Engineer: How does a nanobody grip a surface where acidic side chains, which are costly to strip of water, sit among small polar and hydrophobic ones? That is the problem at this site on a DUF4376 domain-containing protein from a Salinarimonadaceae bacterium.

The target sequence is: MPYVQRREGRVVGLYANEQPGYAEEFLAEDHPEVLAFLTPPETLDAYAARRRWEIETGGLVVGGAAIRTDRESQALINGALSLVQTDPTATIEFKGAAGWSTLDAAQMTAIALAVGRHVQKAFSAERTISEAIASQEITTVEEIDDTFAALMAP

The starting nanobody is: QVQLQESGGGLVQAGGSLRLSCAASGHVSSILRMGWFRQAPGKEREFVGAINWVTGKTSYADSVKDRFTISRDNAKNTVYLEMNNLKPEDTAVYYCAAQTPGSGSRFREEYIDYWGQGTQVTVSS

Analyst: The site spans helical stretches and a connecting loop, which includes the target's E137 and T139. Numbering runs sequentially along each chain, with no antibody scheme, and every mutation is in the nanobody. All structures and effects here are model predictions, untested by experiment.

Engineer: What does N52Q/S105A do to the starting design?

Analyst: Predicted binding is weaker. In CDR2, N52 hydrogen-bonds to the target's E137 and rests against it, while S105 in CDR3 lies against the target's E131. Glutamine pushes the amide farther out and alanine removes a hydroxyl. The design has no reliable pose, and either change could be responsible.

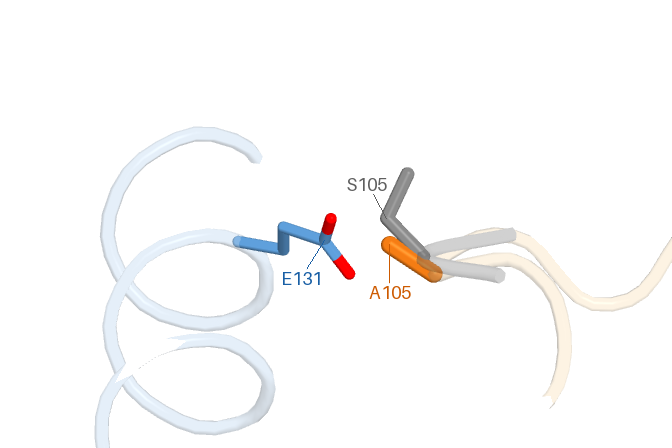
S105A near the target's E131, overlaid on the earlier pose, with the old side chain gray, the new one orange and target residues blue. Throughout, dashed lines are the polar contacts of just the one model drawn; only those that persist from model to model count as bonds in the text.

Engineer: And N52R/P101G?

Analyst: This pair is predicted to impair binding, and the placement becomes uncertain. Arginine could complement the target's E137, but it is much longer than asparagine. Glycine loosens CDR3 and removes the proline ring that meets the target's L151. Their effects can't be separated.

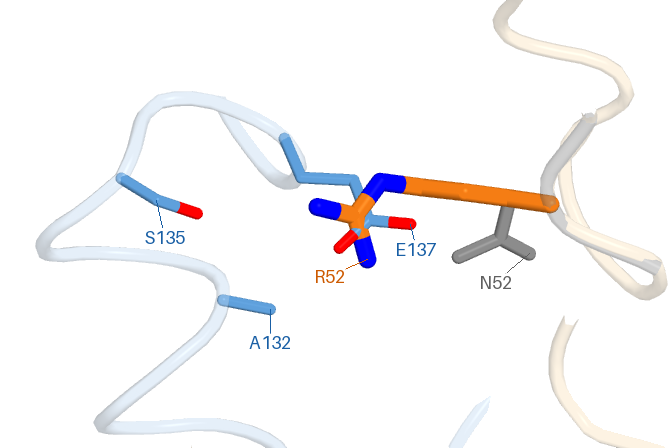
N52R overlaid on the earlier pose, with the target's A132, S135 and E137.

Engineer: What about K57Y/P101I?

Analyst: Predicted binding is weaker than for the start. K57 in CDR2 hydrogen-bonds to the target's T139, and both lies along and forms a salt bridge with its E143. Tyrosine can't supply that charge, and isoleucine adds branched bulk where proline meets the target's L151. With no dependable pose, I can't apportion the loss.

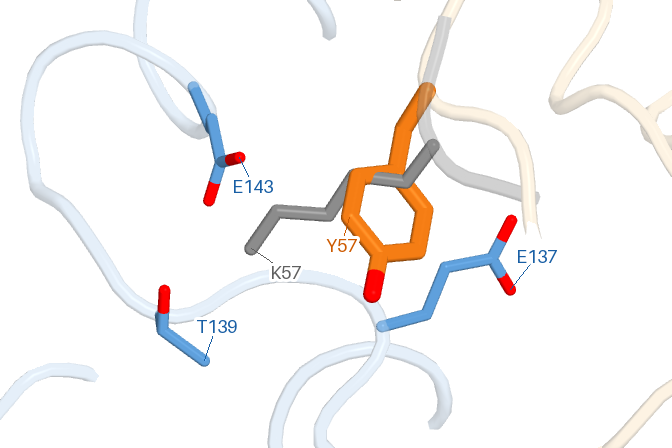
K57Y with the target's E137, T139 and E143.

Engineer: How does L32N fare in CDR1?

Analyst: It is predicted to impair binding. L32 only grazes the target's T128, so direct contact hardly explains why the pose becomes doubtful. Leucine may help support the nanobody's own loops in a way polar asparagine can't.

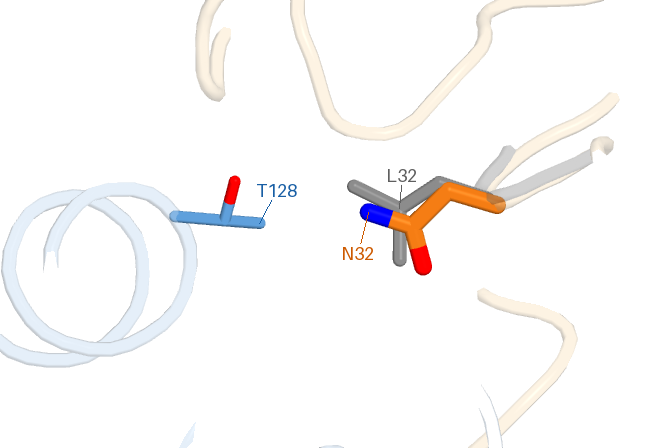
L32N overlaid on the earlier pose, beside the target's T128.

Engineer: What happens with R33Q, next door?

Analyst: Predicted binding is essentially unchanged. R33 lies against the target's E137 and forms a salt bridge with it, whereas glutamine keeps no persistent target contact. The nanobody also docks differently, so the tie doesn't show that the bridge is dispensable in the original pose. The start remains the running best.

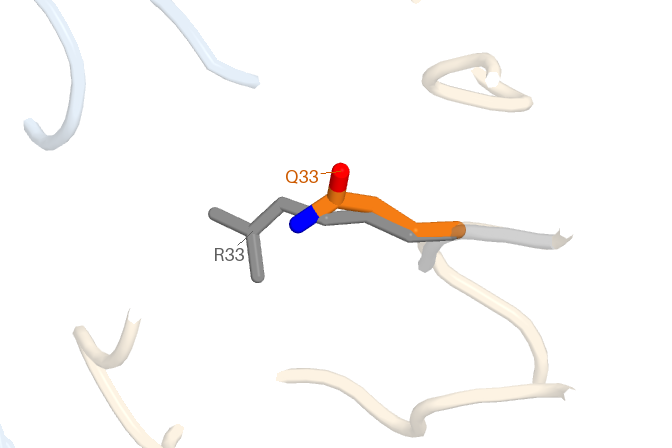
R33Q with the old binder overlaid on the new pose, and no target residue near enough to draw.

Engineer: And V54A in CDR2?

Analyst: The predicted binding gets weaker. Valine nestles against D146, T147 and A150 on a target helix. Alanine has two fewer methyl groups and probably leaves that patch underfilled, though the model can't place this design with confidence.

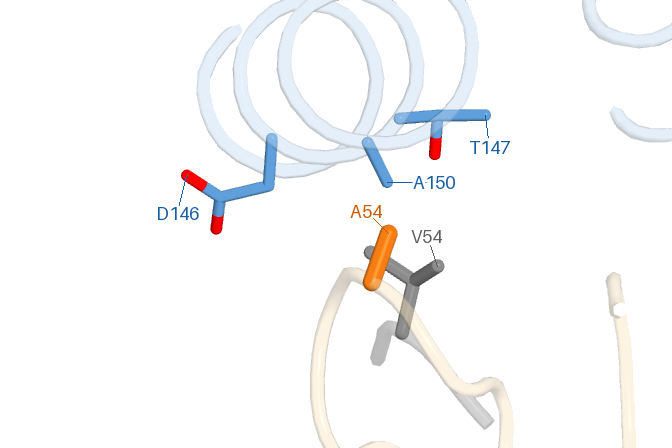
V54A with the target's D146, T147 and A150.

Engineer: What does K57R do?

Analyst: It is predicted to impair binding, and no clear pose emerges. Arginine keeps the positive charge, so charge alone seems insufficient. Lysine's compact tip may reach the target's T139 and E143 together more easily than a broad, flat guanidinium group.

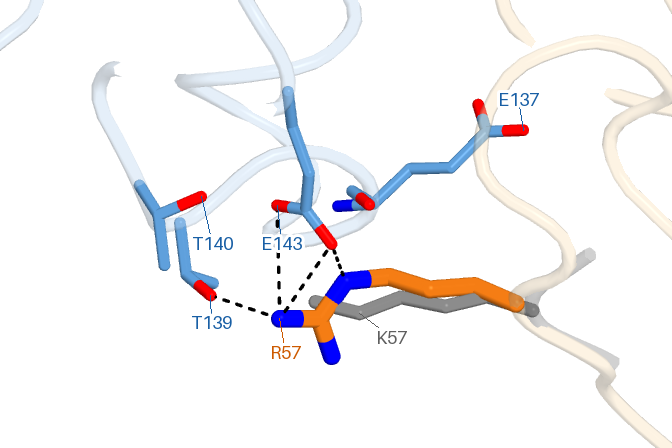
K57R with the target's E137, T139, T140 and E143.

Engineer: What about P101I by itself?

Analyst: Alone, it also gives weaker predicted binding. Isoleucine might seem a natural partner for the target's L151, which proline touches, but the docking is unreliable. Its branched side chain may crowd the spot or reshape CDR3.

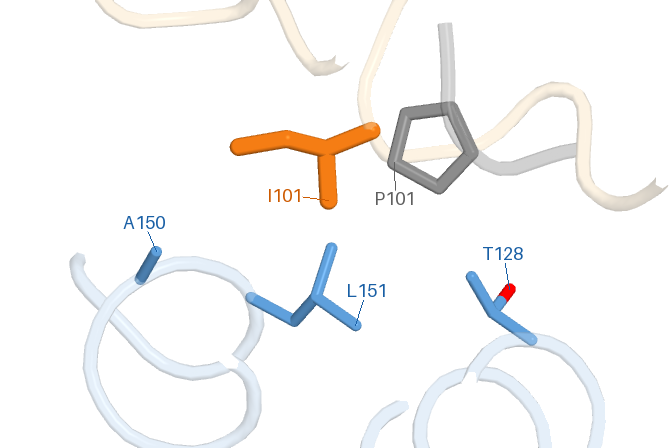
P101I with the target's T128, A150 and L151.

Engineer: And N52L?

Analyst: Binding is predicted to be weaker, with no settled pose. Leucine is close to asparagine in size but can't donate a side-chain hydrogen bond to the target's E137. That suggests the amide does more than fill space.

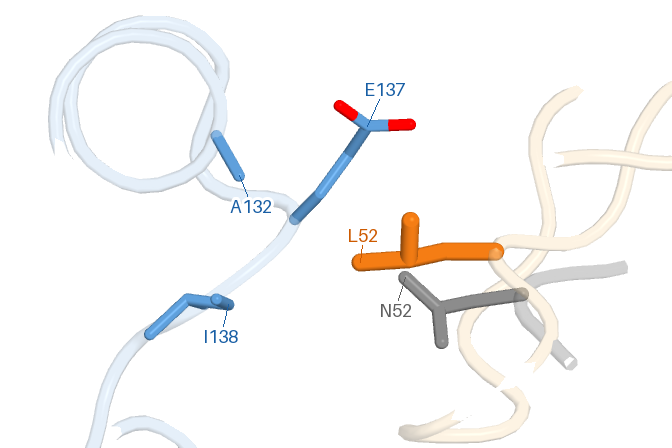
N52L with the target's A132, E137 and I138.

Engineer: How does T100E/P101A do in CDR3?

Analyst: Predicted binding is stronger, and this becomes the running best. Alanine keeps proline's contact with the target's L151, while neither threonine nor glutamate at position 100 holds a lasting target contact. The contacts don't explain the gain. Loop shape or charge may matter, but neither mutation can take the credit alone.

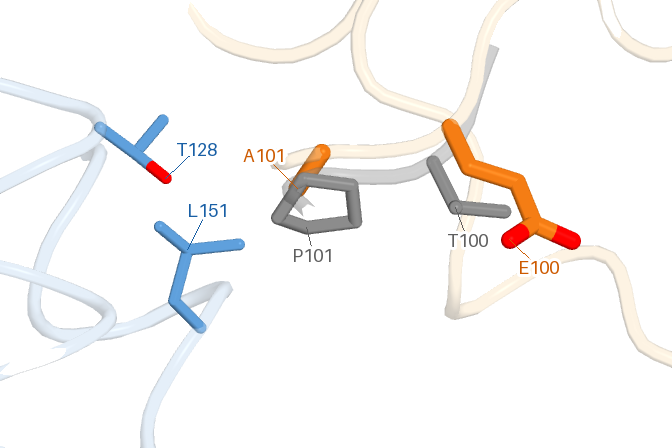
T100E/P101A with the target's T128 and L151.

Engineer: With those two carried forward, what does N52E do?

Analyst: Predicted binding is much weaker, and the pose can't be trusted. Glutamate replaces a hydrogen-bond donor with a negative charge beside the target's E137, so repulsion is a likely contributor.

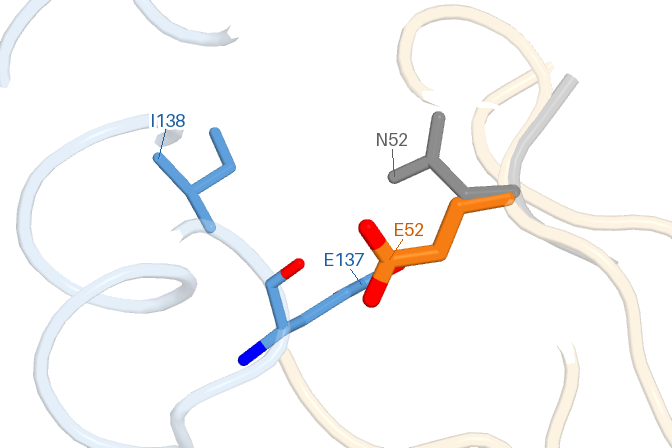
N52E overlaid on the earlier pose, with the target's E137 and I138.

Engineer: And K57Y as a single mutation on the running best?

Analyst: It is predicted to impair binding, leaving the placement in doubt. A neutral ring can't reproduce lysine's salt bridge to the target's E143, and may miss its T139 too. Taken with the arginine result, this suggests that both charge and shape count.

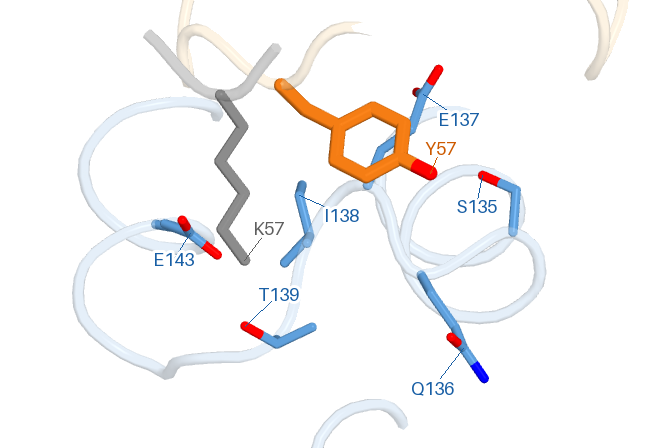
K57Y with the target's loop around E137 and T139, along with E143.

Engineer: What about V54Y/T55Y?

Analyst: That design is predicted to impair binding severely. In CDR2, V54 meets the target's D146, T147 and A150, and T55 leans on its E143. Two aromatic rings may be too bulky against that helix, but without a credible pose I can't single out either.

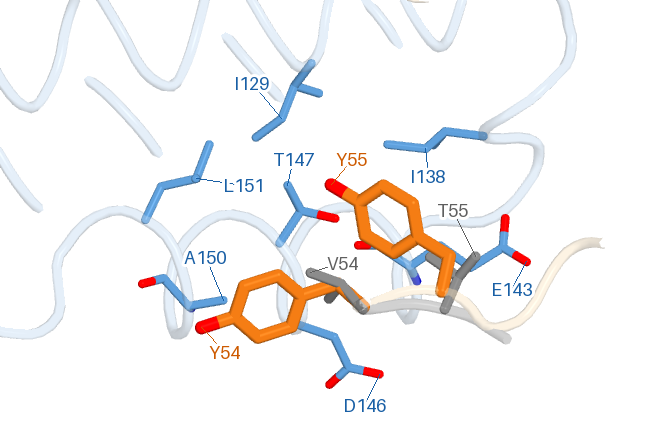
V54Y/T55Y overlaid on the earlier pose, with target residues including E143, D146, T147 and A150.

Engineer: How does R33G/A101K compare?

Analyst: Predicted binding is weaker than for the running best. Glycine gives up the salt bridge to the target's E137, and lysine puts a long, charged side chain where alanine touches its hydrophobic L151. Either could account for the loss and the uncertain docking.

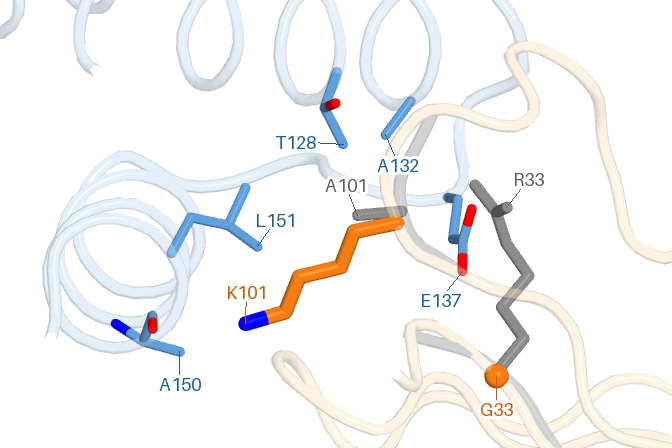
R33G/A101K overlaid on the earlier pose, with target residues including E137 and L151.

Engineer: And N52L/G102N?

Analyst: Here predicted binding is far weaker, with no convincing pose. Leucine again removes the donor to the target's E137. G102 in CDR3 only brushes the target's T128, but a side chain there could restrict the loop. Leucine was unfavorable alone on the starting design, so the share due to G102N is unclear.

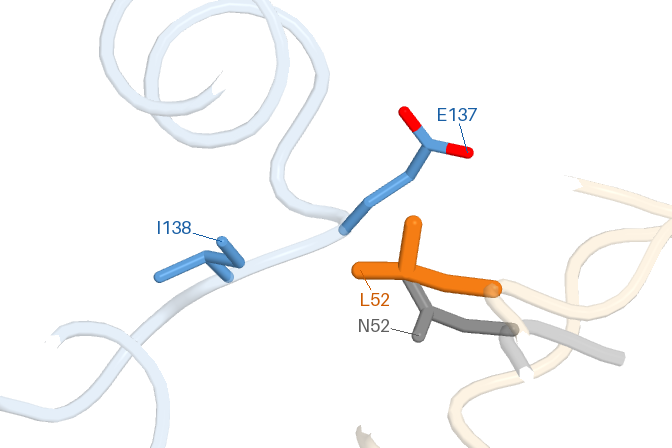
N52L with the target's E137 and I138.

Engineer: What does T55I do?

Analyst: It is predicted to improve binding, giving a new running best. Threonine touches the target's E143, while isoleucine touches both E143 and E137. It keeps threonine's branching and adds nonpolar surface, which plausibly suits the hydrocarbon stems of those glutamates. The nanobody's K57 stops packing against E143, although their salt bridge remains.

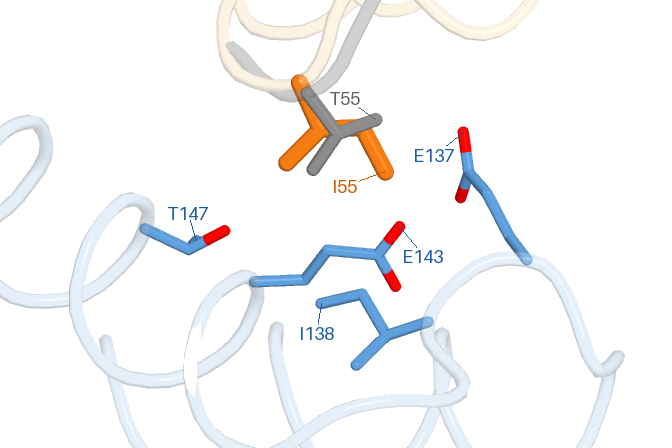
T55I with the target's E137, I138, E143 and T147.

Engineer: Keeping that, what about W53L in CDR2?

Analyst: Predicted binding is stronger, so this mutation is kept too. Neither tryptophan nor leucine makes a stable target contact, and the nanobody's A101 loses its contact with the target's L151. The contacts leave the gain unexplained, though a smaller side chain might let the loops settle differently.

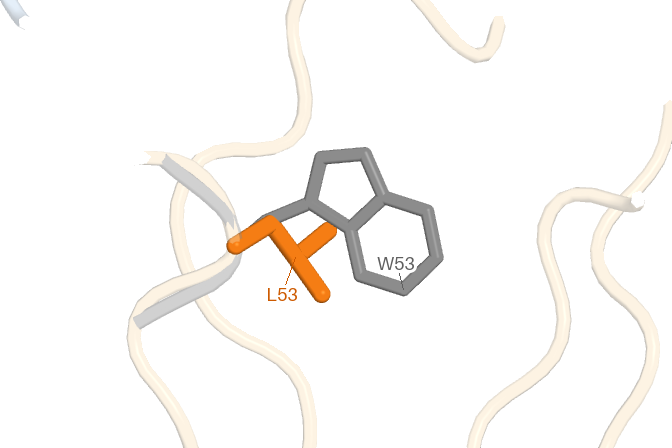
W53L, with no target residue close enough to show.

Engineer: Which design is best overall?

Analyst: The one carrying W53L/T55I/T100E/P101A. Its predicted binding is much stronger than that of the start, though the modelled interface is only moderately certain.

Its sequence is: QVQLQESGGGLVQAGGSLRLSCAASGHVSSILRMGWFRQAPGKEREFVGAINLVIGKTSYADSVKDRFTISRDNAKNTVYLEMNNLKPEDTAVYYCAAQEAGSGSRFREEYIDYWGQGTQVTVSS

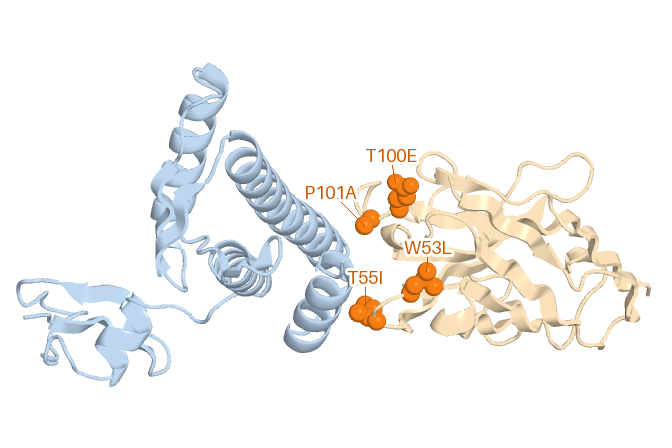
The whole final complex, with the target pale blue, the nanobody pale orange and the side chains that differ from the start as orange spheres.

Engineer: So what does this target want from a binder?

Analyst: The predictions favor surrounding the target's E137 with well-fitted partners. In the final model, the nanobody's R33 gives it a salt bridge, N52 a hydrogen bond and I55 nonpolar contact. The nanobody's K57 hydrogen-bonds to the E137 backbone and to the target's T139, and pairs with its E143. Compact, branched hydrophobic residues suit nanobody positions 54 and 55, against the target's helix from E143 to A150. From CDR3, the G102 backbone hydrogen-bonds to the target's T128, and S105 rests on its E131.

The predictions also favor keeping the nanobody's L32 and, despite their lack of direct contact in the final model, L53 and the E100/A101 pair. They argue against replacing N52, especially with an acid, exchanging K57 for arginine or tyrosine, shrinking V54, placing tyrosines at both 54 and 55, or putting a bulky residue such as isoleucine at 101.